Designing a nanobody against a plasmid stabilization protein

The target was a plasmid stabilization protein from Hyphomicrobiales, or possibly one domain of it. Its binding site was a mostly helical surface that mixed nonpolar and charged side chains.

Target sequence: MKLTPTKPFLRDLKGLSKTDAYAVAEAMALFMREPHTRGLNFEKVTSRSGYFTIRGTYSIRVLLFQDGREDYSAVAVGNHDYIYASYFKK

Starting nanobody sequence: EVQLVESGGGVVQPGGSLRLSCAASGFAIRDGAMYWYRQAAGIERELIARIDHNGAATYVDSVKGRFTISRDNSENTMYLQMNSLRAEDTGLYYCAKYGFTRDFLVELIWGQGTLVTVSS

This is the structural model for those sequences.
């Protein structure tokens, strides 16, 4: 899997604690190697075609957009409410 | 800048023990997961142990029960205690962590490695 960070993702990342940012980095690396690892919780966002999430920590999700069959962009990162409630309302 | 410096490698007989150290600078080791990898001649580096930010450790089957990963947050240093060493444990040992490059790609950051030789 290829995973490319975007400018919006990088802005979100700066707002995380160091612990959360490192957990996100590890999760993204694991996604590229073994995307279906149970701890990642790689799943579609219901009713948002092309969007997926992976778990960075218990509380932090990384929002992905599928650009191709094995190509993804990291488009946002934050807590559950940010990813599922706030991000898509803009 | 993130730096990792391994030490503690040497020559040991089968059944012997060594303790490796990984001195970290440019980040606090308590903030994220850290890894030990090893590389035998002519083989790609292989993961052998991981310690997460909570201190929980995991190991590959080939080293379980013989190797122990640990850390000292106050010294910003990770350790690998290697017991019951075997000839197949011979190799260059690296500590590593994930980071972002200047292009913001995720990659492992490595030290220079420390050589462990188990003579049979």
């Amino acid at each position: 899997m290829k995973l490319t960070p975007t400018k919006p993702f990088l802005r979100d990342l700066k707002g995380l604690s160091k612990t959360d940012a490192y957990a996100v980095a590890e999760a993204m690396a694991l996604f590229m190697r073994e995307p279906h690892t149970r701890g990642l919780n790689f799943e579609k966002v219901t009713s948002r075609s092309g969007y997926f999430t992976i778990r960075g920590t218990y509380s932090i999700r990384v929002l992905l957009f599928q650009d191709g069959r094995e190509d993804y962009s990291a488009v946002a990162v934050g807590n559950h409410d940010y990813i599922y409630a706030s991000y898509f309302k803009k | 800048e993130v730096q990792l410096v391994e030490s503690g490698g040497g020559v040991v007989q089968p059944g012997g023990s060594l303790r490796l150290s990984c001195a970290a600078s440019g980040f606090a080791i308590r903030d994220g997961a850290m890894y030990w990898y090893r590389q035998a001649a002519g083989i790609e580096r292989e993961l052998i142990a991981r310690i997460d930010h909570n201190g929980a450790a995991t190991y590959v089957d080939s080293v379980k029960g013989r190797f122990t990963i640990s850390r000292d947050n106050s010294e910003n240093t990770m350790y690998l205690q290697m017991n019951s060493l075997r000839a197949e444990d011979t190799g260059l040992y690296y500590c590593a962590k994930y980071g972002f490059t200047r292009d913001f790609l995720v990659e492992l950051i490595w030290g220079q490695g420390t050589l462990v030789t188990v003579s049979s």

All structures and binding effects here were computed, so experiments might show something different. Residues are numbered sequentially along each chain, not by an antibody scheme.

The starting nanobody, which served as the current lead at the outset, used all three binding loops. CDR1 and CDR2 met target Lys18, Thr19, Tyr22 and Glu26, while CDR3 covered a nonpolar patch around target Ala25 and Met28.

The first mutant, Asp31Glu, was predicted to bind about as tightly as the current lead. In CDR1, either acid rested against target Lys18 and Tyr22. The extra methylene preserved the charge and found no new partner, and the edit was not kept.

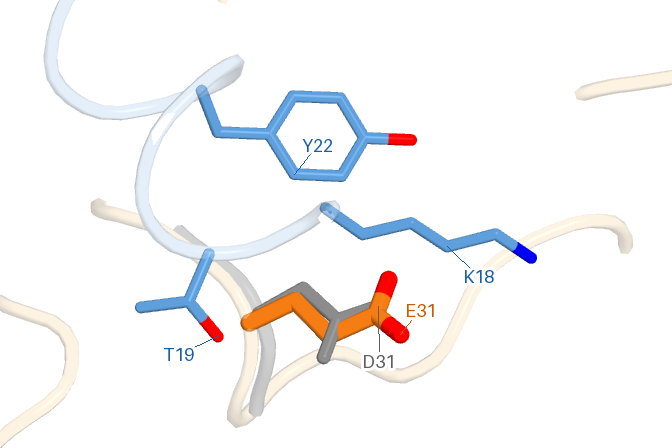
Binder Asp31Glu beside target Lys18, Thr19 and Tyr22, with the old side chain gray, the new one orange and target residues blue. Each close-up shows one of several predicted models, with close polar atoms joined by dashes; some don't hold up in repeat predictions, and the text doesn't count them.

Lys97Tyr lowered predicted affinity. The CDR3 lysine had lain against target Tyr22, and the mutant could not be placed on the target with confidence. A flexible chain may have settled against that ring more easily than a second rigid ring could.

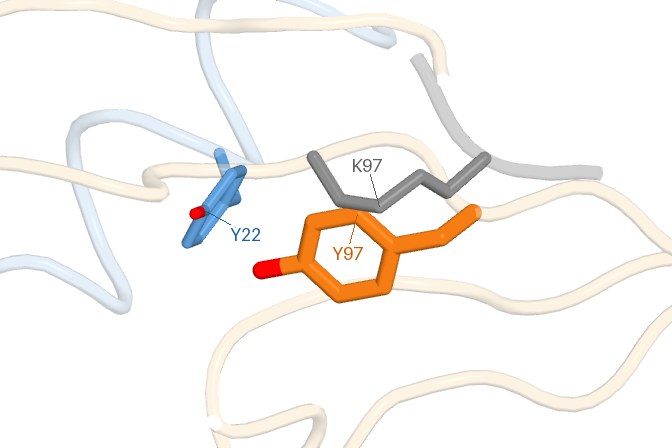
Binder Lys97Tyr, overlaid on the earlier design's pose, beside target Tyr22.

Tyr98Leu was predicted to bind more weakly. This CDR3 tyrosine had contacted target Glu26 and Ala29 and hydrogen-bonded to Arg33. Leucine has neither its reach nor its hydroxyl, which may explain why no reliable binding arrangement emerged.

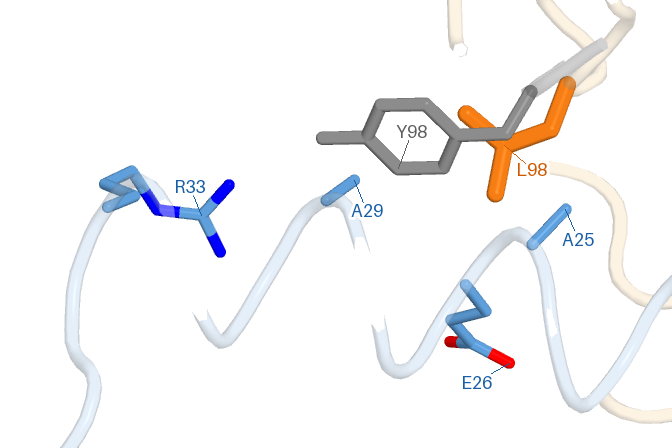
Binder Tyr98Leu with target Ala25, Glu26, Ala29 and Arg33.

With Tyr35Lys, predicted affinity was lower. The CDR1 tyrosine had hydrogen-bonded to target Glu26, and the mutant's placement was uncertain. Lysine might seem a natural partner for glutamate, but binder Arg50 already formed a salt bridge there, so another positive charge may have been unwelcome.

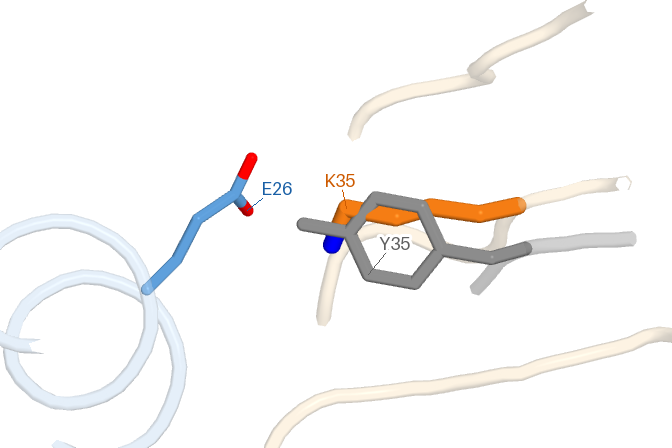
Binder Tyr35Lys near target Glu26.

Asp31Ser + Tyr35Lys was also predicted to bind more weakly than the current lead. It removed the acid beside target Lys18 and Tyr22 along with the tyrosine that bonded to Glu26, and gave no trustworthy pose. Serine did not rescue the lysine edit, though its own effect was not isolated.

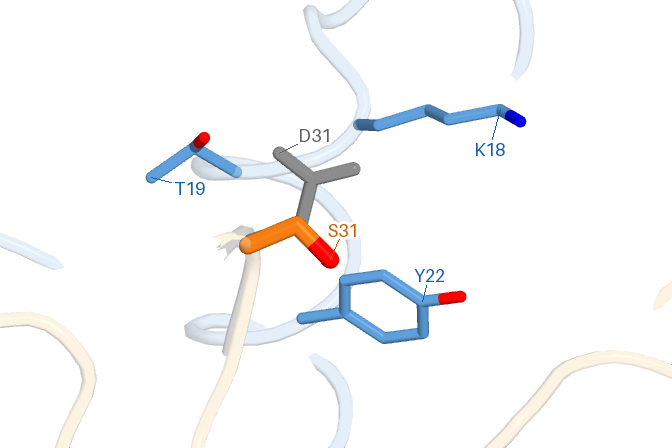
Binder Asp31Ser with target Lys18, Thr19 and Tyr22.

For Tyr98His, the prediction was weaker binding. Histidine kept a ring at the position that had faced target Glu26, Ala29 and Arg33, but the complex could not be modelled confidently. Like leucine, it may have been too short to stand in for tyrosine.

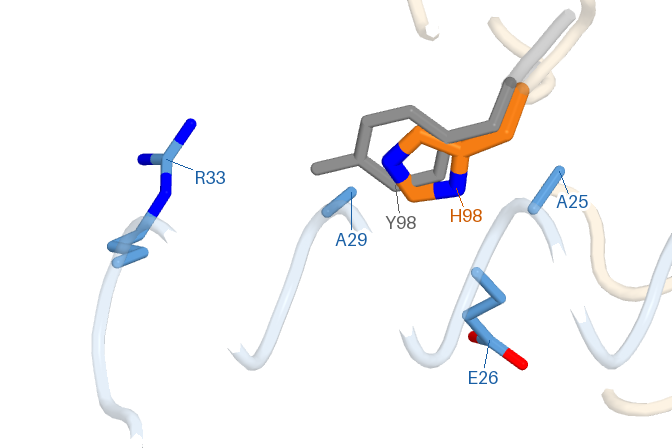
Binder Tyr98His with target Ala25, Glu26, Ala29 and Arg33.

Val106Trp had lower predicted affinity. The CDR3 valine had nestled against target Ala25, Met28 and Ala29. Alanines let a partner come close to a helix, so tryptophan was plausibly too bulky, although there was no dependable structure to confirm this. The starting design remained the current lead.

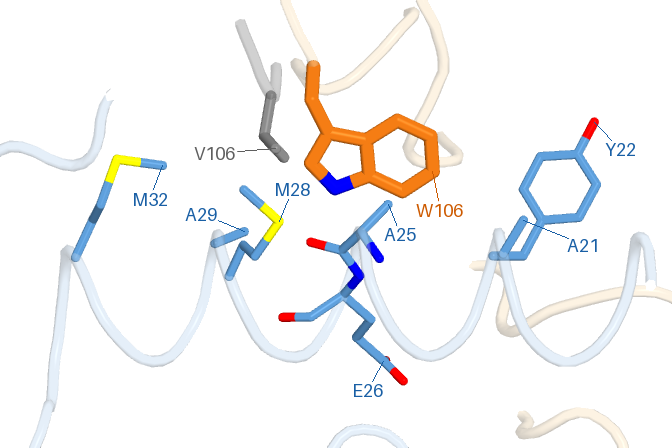
Binder Val106Trp, overlaid on the earlier design's pose, with target residues including Ala25, Met28, Ala29 and Met32.

Gly32Ser was predicted to bind more tightly and became the current lead. The CDR1 glycine had only grazed target Tyr22, whereas serine sat against it, probably filling a small gap. Contacts also appeared in CDR3, between binder Phe104 and target Lys14 and between binder Leu105 and target Pro5.

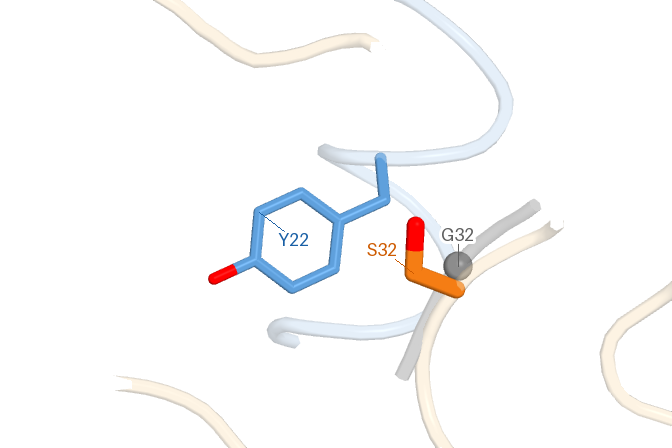
Binder Gly32Ser beside target Tyr22.

Asp31Ala + Tyr98Phe lowered predicted affinity and was set aside. In the current lead, binder Asp31 hydrogen-bonded to target Thr19. Alanine touched Thr19 and Tyr22 but lost that bond and the Lys18 contact. Phenylalanine kept the packing against target Ala25, Glu26 and Ala29 but, lacking a hydroxyl, lost the bond to Arg33. Elsewhere, binder His53 left target Thr19, and binder Phe27 met target Tyr22. Either missing hydrogen bond could have contributed to the decline.

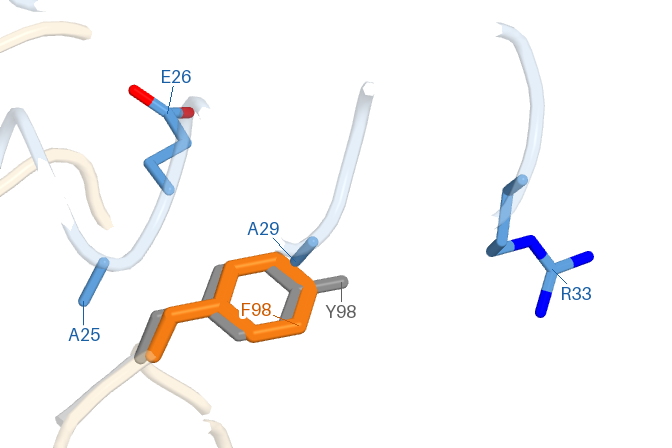
Binder Tyr98Phe with target Ala25, Glu26, Ala29 and Arg33.

Predicted affinity was higher for Phe104Tyr + Leu108Ser, and both CDR3 edits were carried forward. Tyrosine kept phenylalanine's contacts with target Leu10 and Lys14 and added Leu13, while binder Leu105 lost touch with target Pro5. Neither leucine nor serine at binder position 108 engaged the target consistently. The broader packing may have helped, but so might an effect of serine on loop shape, and the two were not tested apart.

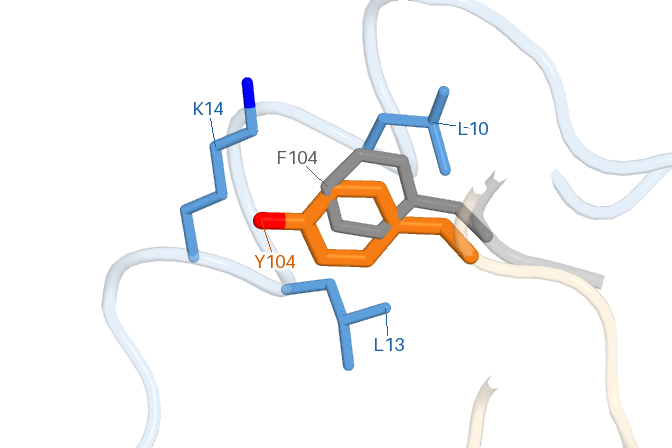
Binder Phe104Tyr with target Leu10, Leu13 and Lys14.

Phe100Val was predicted to bind far more weakly. This CDR3 ring had spanned target Leu13, Val24, Ala25 and Met28, and without it no convincing pose was found. Valine is also nonpolar, so the loss suggested that this patch needed a large side chain to cover it.

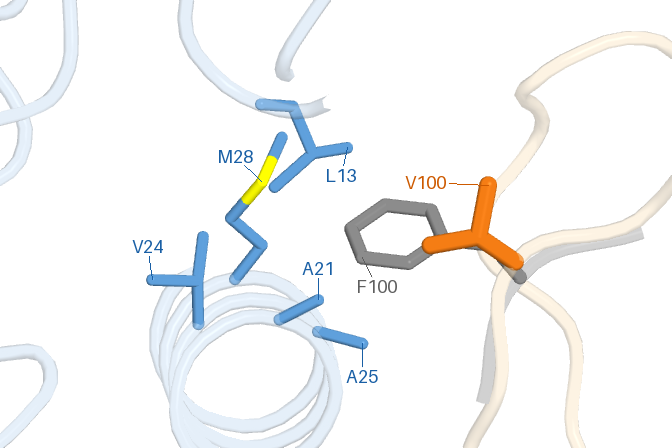
Binder Phe100Val with target Leu13, Ala21, Val24, Ala25 and Met28.

Tyr104Gly raised predicted affinity, and this mutant became the current lead. The ring's packing against target Leu10, Leu13 and Lys14 vanished, and glycine merely brushed Pro5, Phe9 and Leu10. However, binder Phe100 now reached target Phe9, and binder Leu105 regained target Pro5. Less bulk or a more flexible backbone may have let these neighbours seat better.

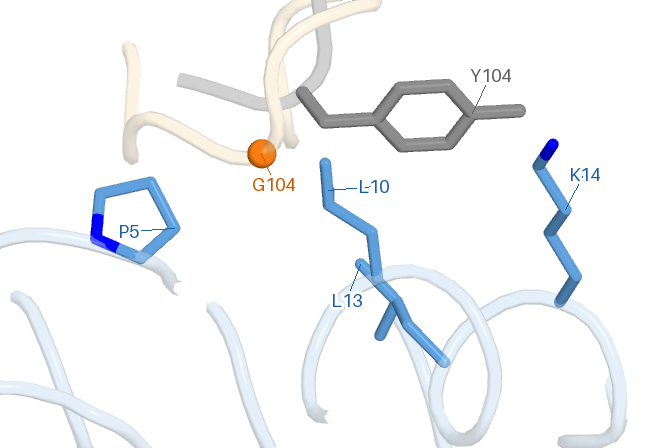
Binder Tyr104Gly with target Pro5, Leu10, Leu13 and Lys14.

Leu105Phe was predicted to bind more tightly and was kept. Leucine had touched target Pro5, and phenylalanine extended that contact along the strand to Thr4. Aromatic rings often stack well against proline, and the broader face probably suited this part of the site.

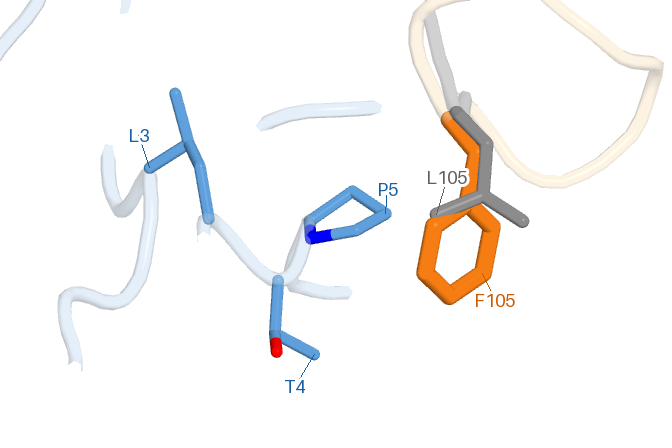
Binder Leu105Phe with target Leu3, Thr4 and Pro5.

With Ser32Ile, predicted affinity was much lower. Isoleucine still contacted target Tyr22, but binder Lys97 lost its hold on that ring, and binder Tyr98 lost its hydrogen bond to target Arg33. A space that suited serine was apparently too tight for a larger, branched side chain, which may have shifted CDR3.

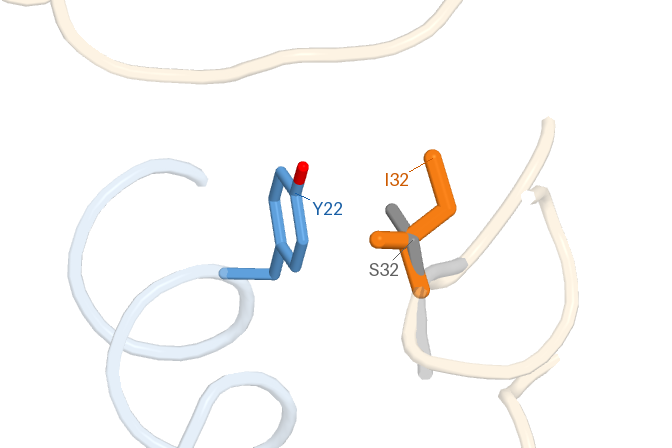
Binder Ser32Ile beside target Tyr22.

His53Asp + Gly104Ile was predicted to bind far more weakly. The CDR2 histidine had leaned on target Thr19, while the glycine had skimmed Pro5, Phe9 and Leu10. Aspartate replaced a ring with a negative charge, and isoleucine put bulk back into CDR3. Either could have been costly, and with no reliable pose the contacts could not say which.

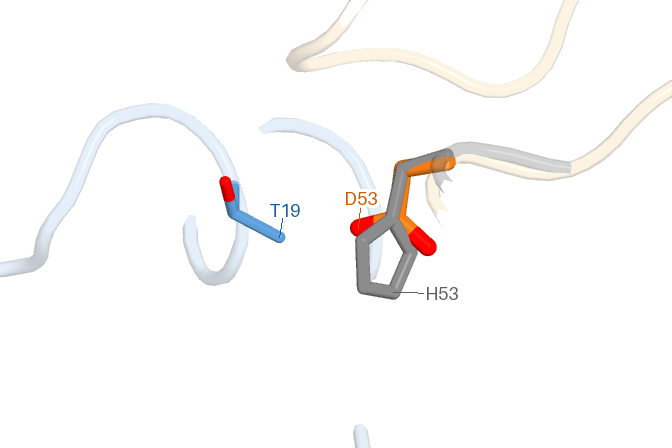
Binder His53Asp, overlaid on the earlier design's pose, beside target Thr19.

Gly99Met left predicted affinity essentially unchanged and was not adopted. The CDR3 glycine had made only glancing contact with target Tyr22 and Ala25, whereas methionine lay against Tyr22. The contacts did not explain why this added packing brought no benefit.

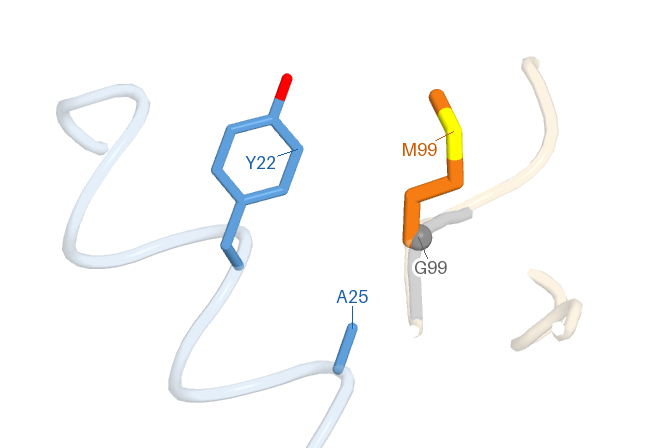
Binder Gly99Met with target Tyr22 and Ala25.

The best design overall carried Gly32Ser + Phe104Gly + Leu105Phe + Leu108Ser and was predicted to bind far more tightly than the starting nanobody.

Final sequence: EVQLVESGGGVVQPGGSLRLSCAASGFAIRDSAMYWYRQAAGIERELIARIDHNGAATYVDSVKGRFTISRDNSENTMYLQMNSLRAEDTGLYYCAKYGFTRDGFVESIWGQGTLVTVSS

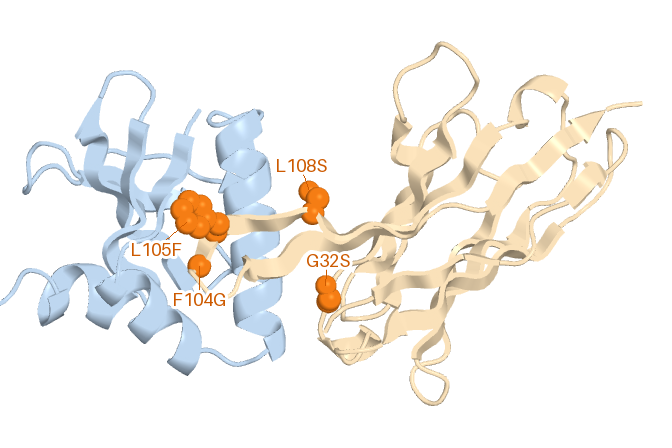
The whole final complex, with the target pale blue, the binder pale orange and the side chains that differ from the start as orange spheres.

Against this target, the predictions favored a nonpolar CDR3 surface with each side chain sized to its place. That meant a large ring at binder position 100 for the patch around target Leu13 and Met28, a compact valine at 106 by target Ala29, and phenylalanine at 105 against target Thr4 and Pro5. Glycine was preferred to tyrosine at binder position 104, while the contribution of Ser108 remained unresolved.

Around that core, they favored keeping binder Tyr35 and Tyr98 as hydrogen-bond partners for target Glu26 and Arg33, respectively, with a small Ser32 and a flexible Lys97 against target Tyr22. Binder Arg50 paired with target Glu26 and binder His53 touched target Thr19, though neither was edited alone. The predictions argued against isoleucine at binder position 32, tyrosine at 97, tryptophan at 106, lysine at 35, and smaller side chains at 98 or 100.